Tuning a minibinder against a bacterial T9SS domain

The target was a bacterial T9SS C-terminal target domain-containing protein.

Target sequence: MLSVKPISENIPNEFQLYQNYPNPFNPSTEIKFSIPNDVHVNIRIYNLTGEEVLTLLDEDKTTGYYSIIFEGSNFASGVYFYKLEAGSFSDVKKMVLIK

Starting minibinder: DRDEFDALVDRFFEILDALIKKGSPFSRRLAKYEGPIEAVVEALDEAKRNAGSDPEVRRKIYKKVEKALEKLEKAAKAQ

This is the structural model for those sequences.
Amino acid sequence: MLSVKPISENIPNEFQLYQNYPNPFNPSTEIKFSIPNDVHVNIRIYNLTGEEVLTLLDEDKTTGYYSIIFEGSNFASGVYFYKLEAGSFSDVKKMVLIK
Amino acid sequence: DRDEFDALVDRFFEILDALIKKGSPFSRRLAKYEGPIEAVVEALDEAKRNAGSDPEVRRKIYKKVEKALEKLEKAAKAQ
Repeated sequence: MLSVKPISENIPNEFQLYQNYPNPFNPSTEIKFSIPNDVHVNIRIYNLTGEEVLTLLDEDKTTGYYSIIFEGSNFASGVYFYKLEAGSFSDVKKMVLIK
Repeated sequence: DRDEFDALVDRFFEILDALIKKGSPFSRRLAKYEGPIEAVVEALDEAKRNAGSDPEVRRKIYKKVEKALEKLEKAAKAQ
């Protein structure tokens, strides 16, 4: 049931969406984020025109630092956006896929 | 050269940041630059594939990237 916590001593004080790494990427990139209290989290991927092309994450999360992989193998080279929504917190960042 | 590739990518991101207003990075403003943006991506892709090529080939490809970036900048300023 429970996943292994990556860092037990470091509890985040704030919501944060981090810039993906690598960027540019091919075909995979790591998206990190932090959750300071229990909340429902989603991460959606949008293309350049603002159309949602993938829901990457949509689930309840407890306090912690998190990492998720976006697999871009089935997507064309281009500019994409990833948006984190967690309660009233929202942030969006851009990433570039170059195959 | 990797340093030159990274510099061109940084310039691309700076232009994209300038095109994106606070609060709405996937606004329809960016959609109207889809063609010019795709041209930069294609040129960067070519530069990446040719990282190990002769200096003359690499220089020509980097000129293509430069021209694509200039085109995007000009399109952005026309608005």

Every structure and every effect on binding described here was computed, not measured.

We began with two mutations in the binder, F26Q and D45N, and there was reason to expect that they made binding weaker. Phe26, in the loop after the binder's first helix, had rested against the target's Tyr46, Gly50, Phe81 and Val92. Asp45, on the second helix, had leaned on the target's Ile98. The variant could not be placed on the target with confidence. A polar amide seems a poor substitute for a ring on such a hydrophobic patch, but the two mutations came together, so we could not divide the blame. The starting design remained our reference.

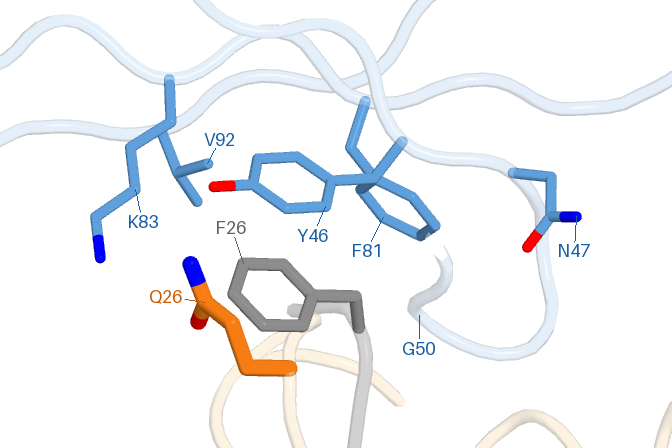
F26Q beside the target's Tyr46, Gly50, Phe81 and Val92, with the old side chain in gray, the new one in orange and target residues in blue. These views use one predicted model apiece and draw its polar contacts as dashes; only those that persist from model to model count as bonds in the text.

As for F12H, on the binder's first helix, the prediction was much looser binding. Phe12 had packed against Val79 and Val96, both on strands of the target, and with histidine no reliable pose emerged. Histidine is still a flat ring, but it is smaller, and its nitrogens need hydrogen-bond partners that valine side chains cannot supply. Since this mutation stood alone, we could infer that the site calls for a hydrophobic surface as well as a suitable shape.

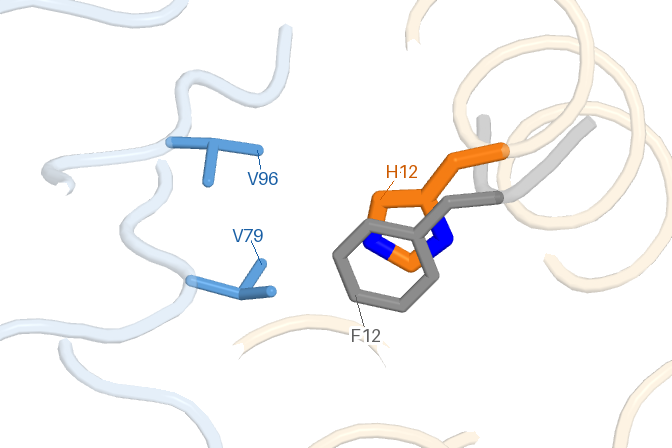
F12H with the target's Val79 and Val96.

After F26S and A31L, the predicted affinity was lower, and the binder's placement became uncertain. Serine offered little to cover the patch around the target's Tyr46 and Phe81 where Phe26 had been. Meanwhile, leucine added bulk on the second helix, where the small Ala31 had sat against the target's Thr49. Lost packing at one site or crowding at the other could have been responsible.

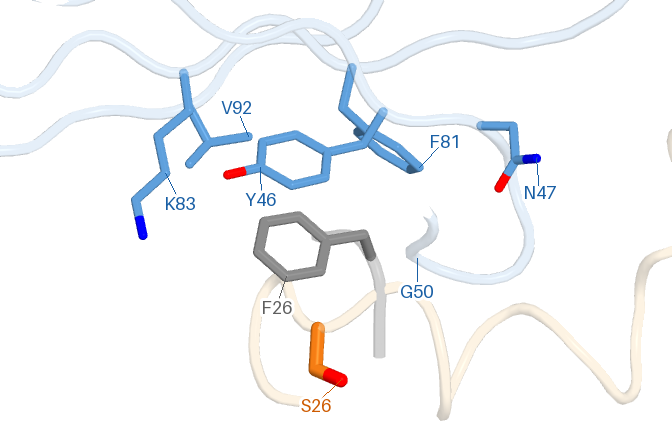
F26S with the target's Tyr46, Gly50, Phe81 and Val92.

The next step combined F12D and D17E, which we had reason to expect would make binding far weaker. Asp17, on the binder's first helix, had formed a salt bridge with the target's Lys94, and glutamate kept that charge on a longer arm. Aspartate at position 12 was the more drastic change, putting a charge where a ring had covered the target's Val79 and Val96. There was no trustworthy pose to inspect, but given the histidine result, position 12 was the likelier culprit.

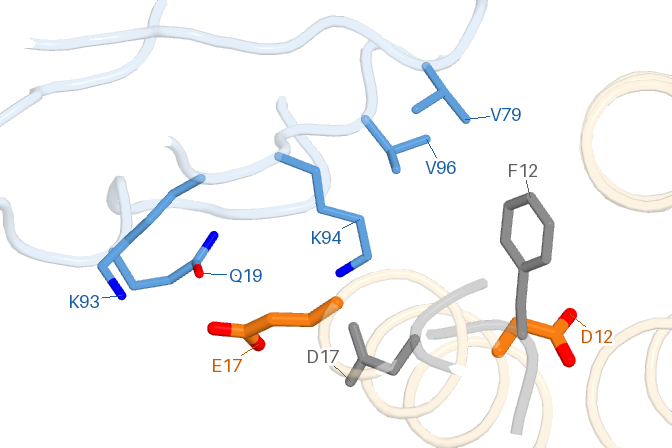
F12D and D17E with the target's Val79, Lys94 and Val96.

With F13Y and D17F, the binder was predicted to hold the target much more loosely, and the geometry of the complex was left in doubt. Phe13, on the first helix, had lain against the target's Asn23 and Val96, and tyrosine added a hydroxyl that would need both room and a partner. Phenylalanine at position 17 removed the charge that had paired with the target's Lys94. Either change might have been costly, and this step could not separate them.

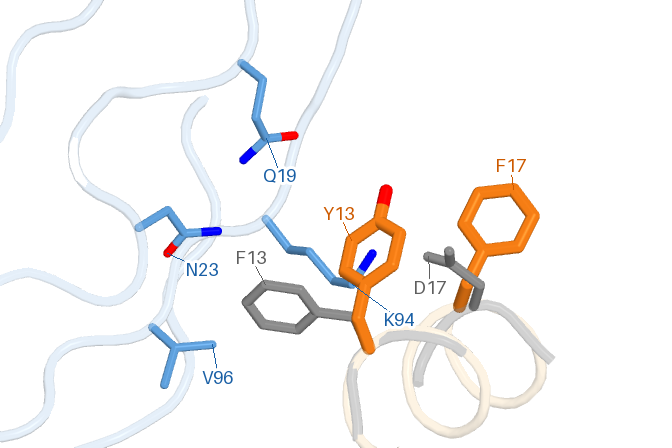
F13Y and D17F, laid onto the earlier design's pose, with the target's Asn23, Lys94 and Val96.

After I20V and F26A, the computed affinity was lower, with no dependable binding pose. The binder's Ile20, on the first helix, had packed against the target's Lys94, whose long carbon stem can serve as a hydrophobic surface. Valine shortened that side chain by one carbon, while alanine removed the whole ring at position 26. I would suspect the larger loss, though neither mutation was tested alone.

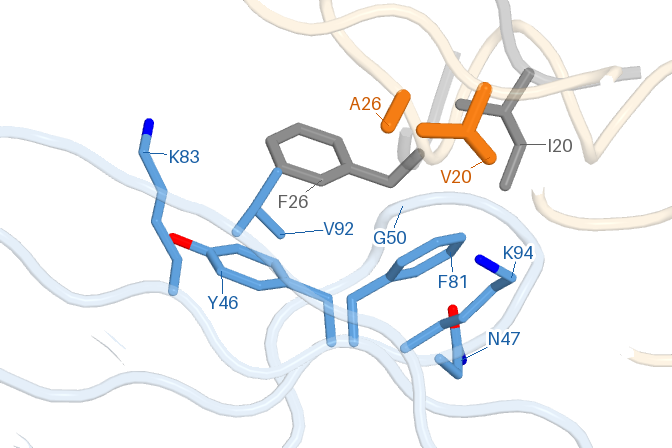
F26A and I20V with the target's Tyr46, Phe81, Val92 and Lys94.

Then came L16M, which was expected to make binding neither stronger nor weaker. Leu16, on the binder's first helix, had rested on the target's Lys94. Methionine kept that contact and also reached Val79. Apparently a flexible hydrophobic chain of similar size could do the same job, and notice that touching more of the target brought no clear benefit. We kept the leucine.

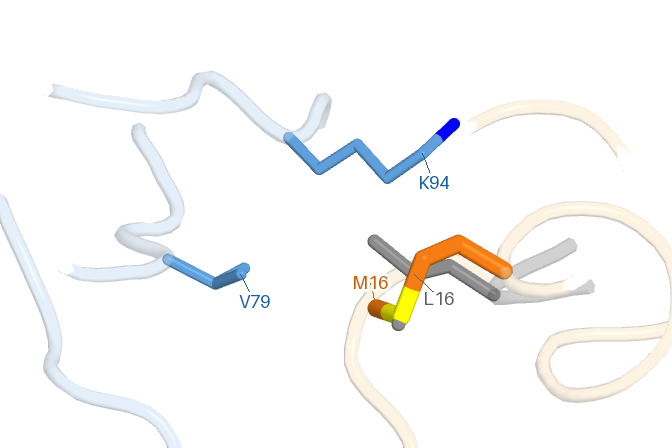
L16M with the target's Val79 and Lys94.

For F12P together with F26I, the prediction was far looser binding, and no convincing complex was found. Proline took away the ring that had covered the target's Val79 and Val96, and because it lacks a backbone amide hydrogen, it may also have disturbed the binder's first helix. Isoleucine kept position 26 hydrophobic, though with a shorter, branched shape to offer the target's Tyr46 and Phe81. Losing Phe12 could have been enough by itself, so we learned little about the isoleucine.

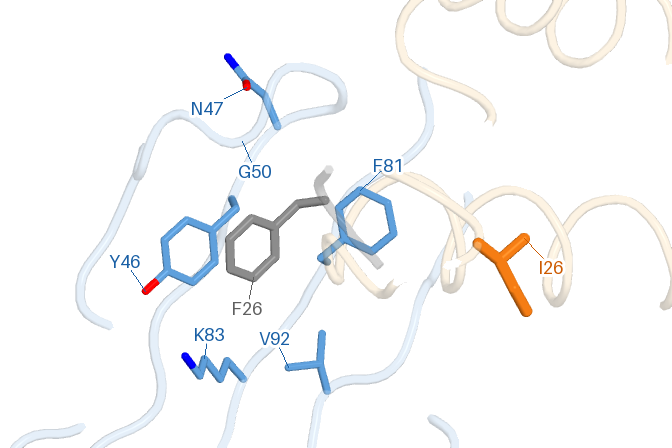
F26I, laid onto the earlier design's pose, with the target's Tyr46, Gly50, Phe81 and Val92.

After A31S, the predicted affinity was about the same. The binder's Ala31 had packed against Thr49 in a target loop, whereas serine only grazed it. That contact could evidently fade at little cost, which suggested a peripheral position, at least for small side chains. The mutation was not carried forward.

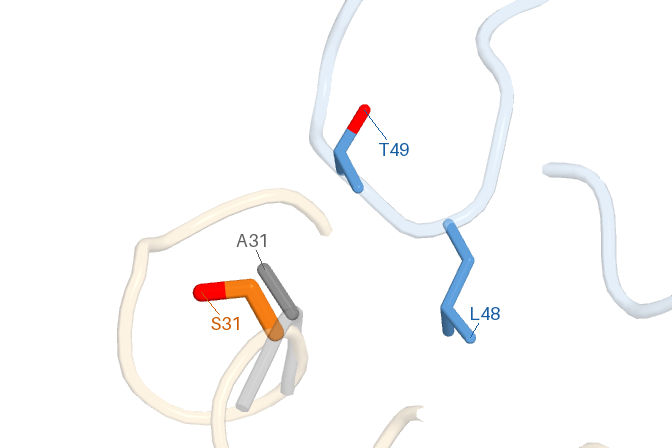
A31S with the target's Leu48 and Thr49.

There was reason to expect that P25D left binding essentially unchanged. Pro25, in the binder's loop, had touched the target's Val92, while aspartate made no lasting contact with the target. So neither that contact nor the rigidity of proline appeared essential, even right next to Phe26. The reference stayed as it was.

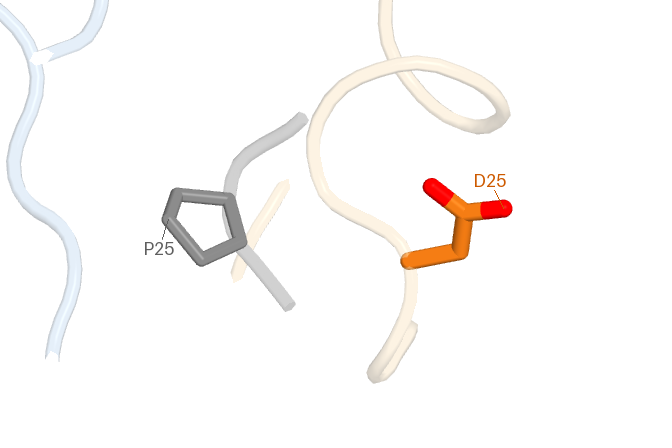
P25D, with the old binder laid onto the new pose and no target residue close enough to be drawn.

As for D17E paired with E34D, the binder was predicted to bind more loosely, and its pose could no longer be pinned down. Both mutations preserved charge and altered only length. Glutamate at position 17 may have been poorly spaced for the salt bridge to the target's Lys94. On the second helix, Glu34 had packed against the target's Leu48, and aspartate has less carbon chain to offer and is less favorable in helices. Whichever mattered, keeping the charges was not enough.

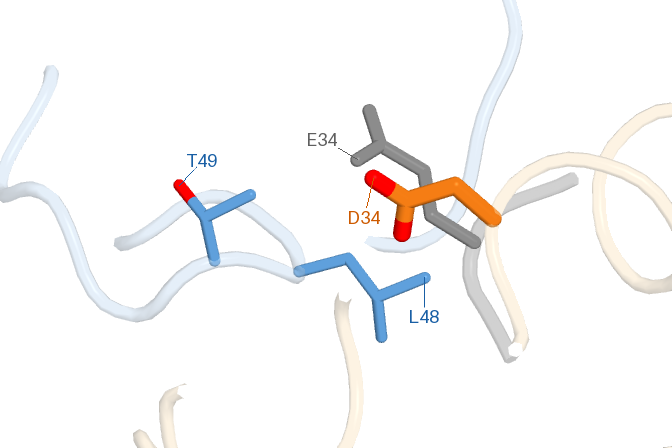
E34D with the target's Leu48 and Thr49.

After L44T, the modelled affinity was lower. Leu44, on the binder's second helix, had packed against the target's Ile98, and the threonine variant had no well-defined pose. Threonine is shorter, partly polar and branched close to the backbone. It may therefore have weakened the hydrophobic contact, the helix that presents it, or both.

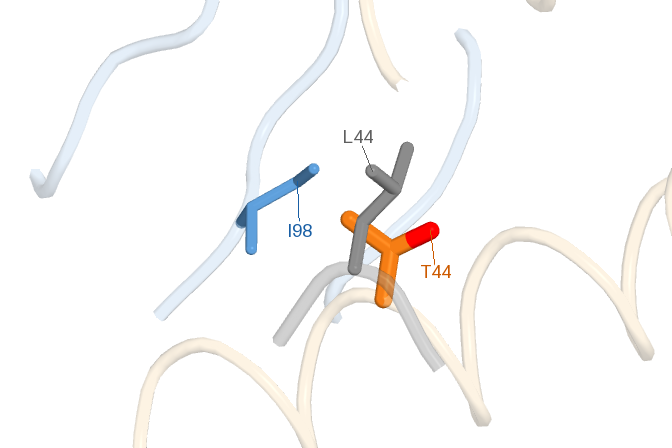
L44T with the target's Ile98.

We next came to F26M, which was expected to make binding neither stronger nor weaker. Methionine still packed on the target's Tyr46 and Phe81, although it gave up the contacts that Phe26 had made with Gly50 and Val92. In this design, then, an aromatic ring did not seem essential, perhaps because a long hydrophobic chain could still cover the heart of the patch. With nothing gained, Phe26 stayed.

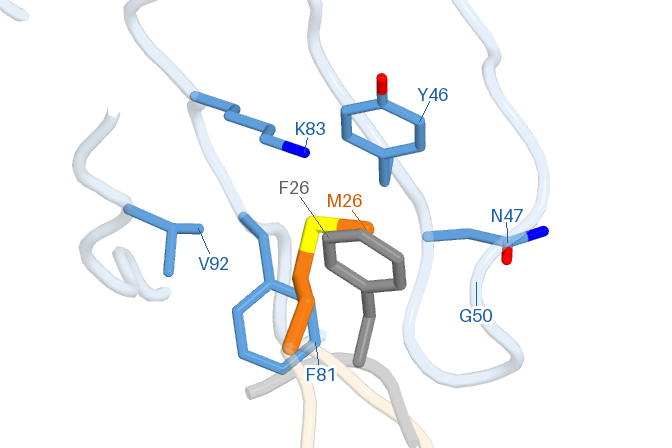
F26M with the target's Tyr46, Gly50, Phe81 and Val92.

With L30F and E38N, both on the binder's second helix, the prediction was tighter binding. Phe30 packed on the target's Leu48 and Phe81, just as Leu30 had. Glu38 had made no steady contact, and Asn38 merely brushed Leu48. Farther along, the binder's Lys48 picked up packing against the target's Ile98. A larger ring may have filled the hydrophobic site better, but the gain belonged to the pair. This variant became the reference.

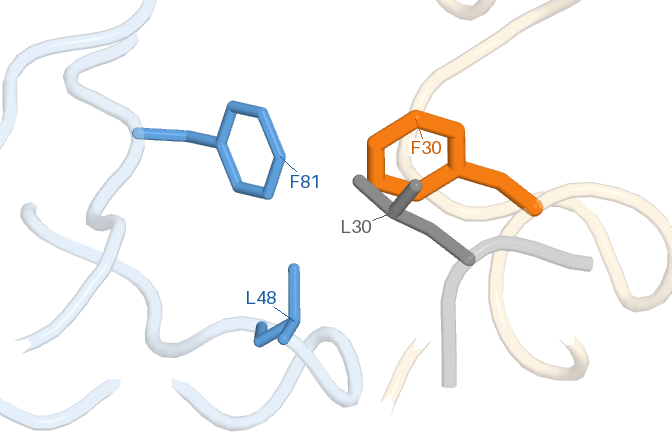
L30F with the target's Leu48 and Phe81.

After D45A and P55E were added, the predicted affinity was higher. In the reference, the binder's Asp45 had only skimmed the target's Ser77, Ile98 and Lys99, and alanine stayed in light touch with the latter two. Position 55, on the third helix, had no steady contact before or after, and the binder's Lys48 lost its packing on Ile98. The contacts did not explain the gain. Alanine does favor helices and may be easier than a charge to accommodate beside isoleucine, but the proline replacement could also have contributed. Both mutations were carried forward.

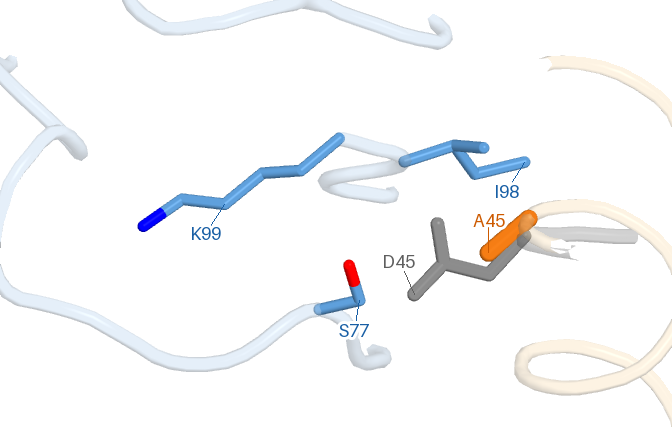
D45A with the target's Ser77, Ile98 and Lys99.

There was reason to expect that K48D, on the binder's second helix, made binding stronger. Lys48 had donated a hydrogen bond to the backbone of the target's Ile98, whereas Asp48 packed against that residue. Its neighbors shifted too: the binder's Arg49 formed a hydrogen bond to the backbone of the target's Lys99, and Ala45 settled onto Ile98 while Leu44 lost that contact. A negative charge might sit more comfortably near Lys99, though no salt bridge appeared, and the benefit may have come from the local rearrangement. This became the new reference.

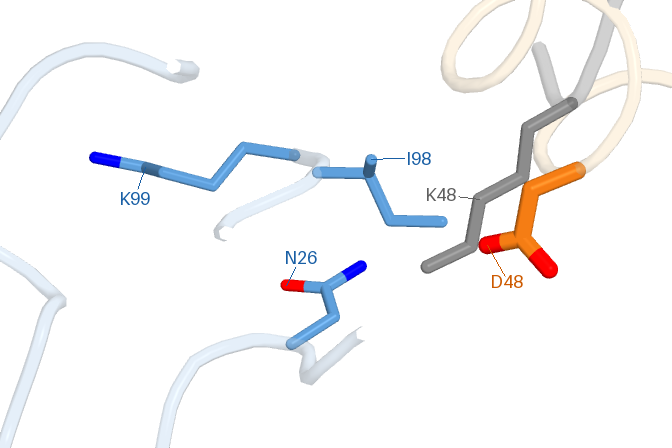
K48D with the target's Asn26, Ile98 and Lys99.

For D6N combined with F26M, the prediction was looser binding. Position 6, on the binder's first helix, made no steady contact in either form. Phe26 had been packing on the target's Tyr46, Gly50 and Phe81. Methionine kept the aromatic partners and traded Gly50 for Val92, while the binder's Pro25 lost its contact with Phe81. Since F26M had been neutral earlier, either it suited the altered interface less well or D6N carried an indirect cost. Neither was kept.

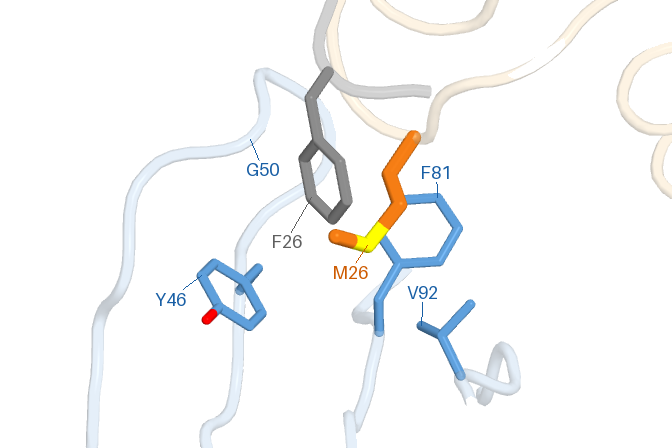
F26M with the target's Tyr46, Gly50, Phe81 and Val92.

The best design was therefore the one carrying L30F, E38N, D45A, K48D and P55E. It was predicted to bind far better than the starting design, with a confidently modelled interface.

Final minibinder: DRDEFDALVDRFFEILDALIKKGSPFSRRFAKYEGPINAVVEALAEADRNAGSDEEVRRKIYKKVEKALEKLEKAAKAQ

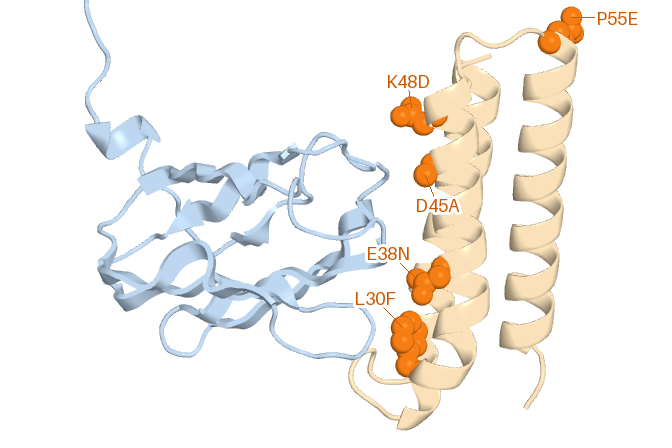
The whole final complex, with the target in pale blue, the binder in pale orange and the side chains that differ from the start as orange spheres.

So what did this target want from a binder? On the first helix, the predictions favored hydrophobic side chains, above all Phe12 against the target's Val79 and Val96, with Val9 and Phe13 beside it covering the target's Pro24 and Asn23. Around the target's Lys94, they favored keeping leucine or methionine at binder position 16, along with Ile20 and the salt bridge from Asp17, although positions 13, 17 and 20 were never changed alone. The target's Tyr46 and Phe81 called for a large hydrophobic residue at position 26, with phenylalanine the safest choice.

On the second helix, the favored arrangement set Phe30, Glu34 and Ile37 against the target's Leu48, and Val41 against its Ser77 and Gly78. It placed a small Ala45 and a short, acidic Asp48 at the target's Ile98, with the binder's Arg49 bonding to the backbone of the target's Lys99. Positions 25 and 31 tolerated the small polar residues tried there. The predictions argued against polar residues or proline at position 12, small or polar residues at 26 and threonine at 44, and against assuming that a swap is harmless because it keeps the charge.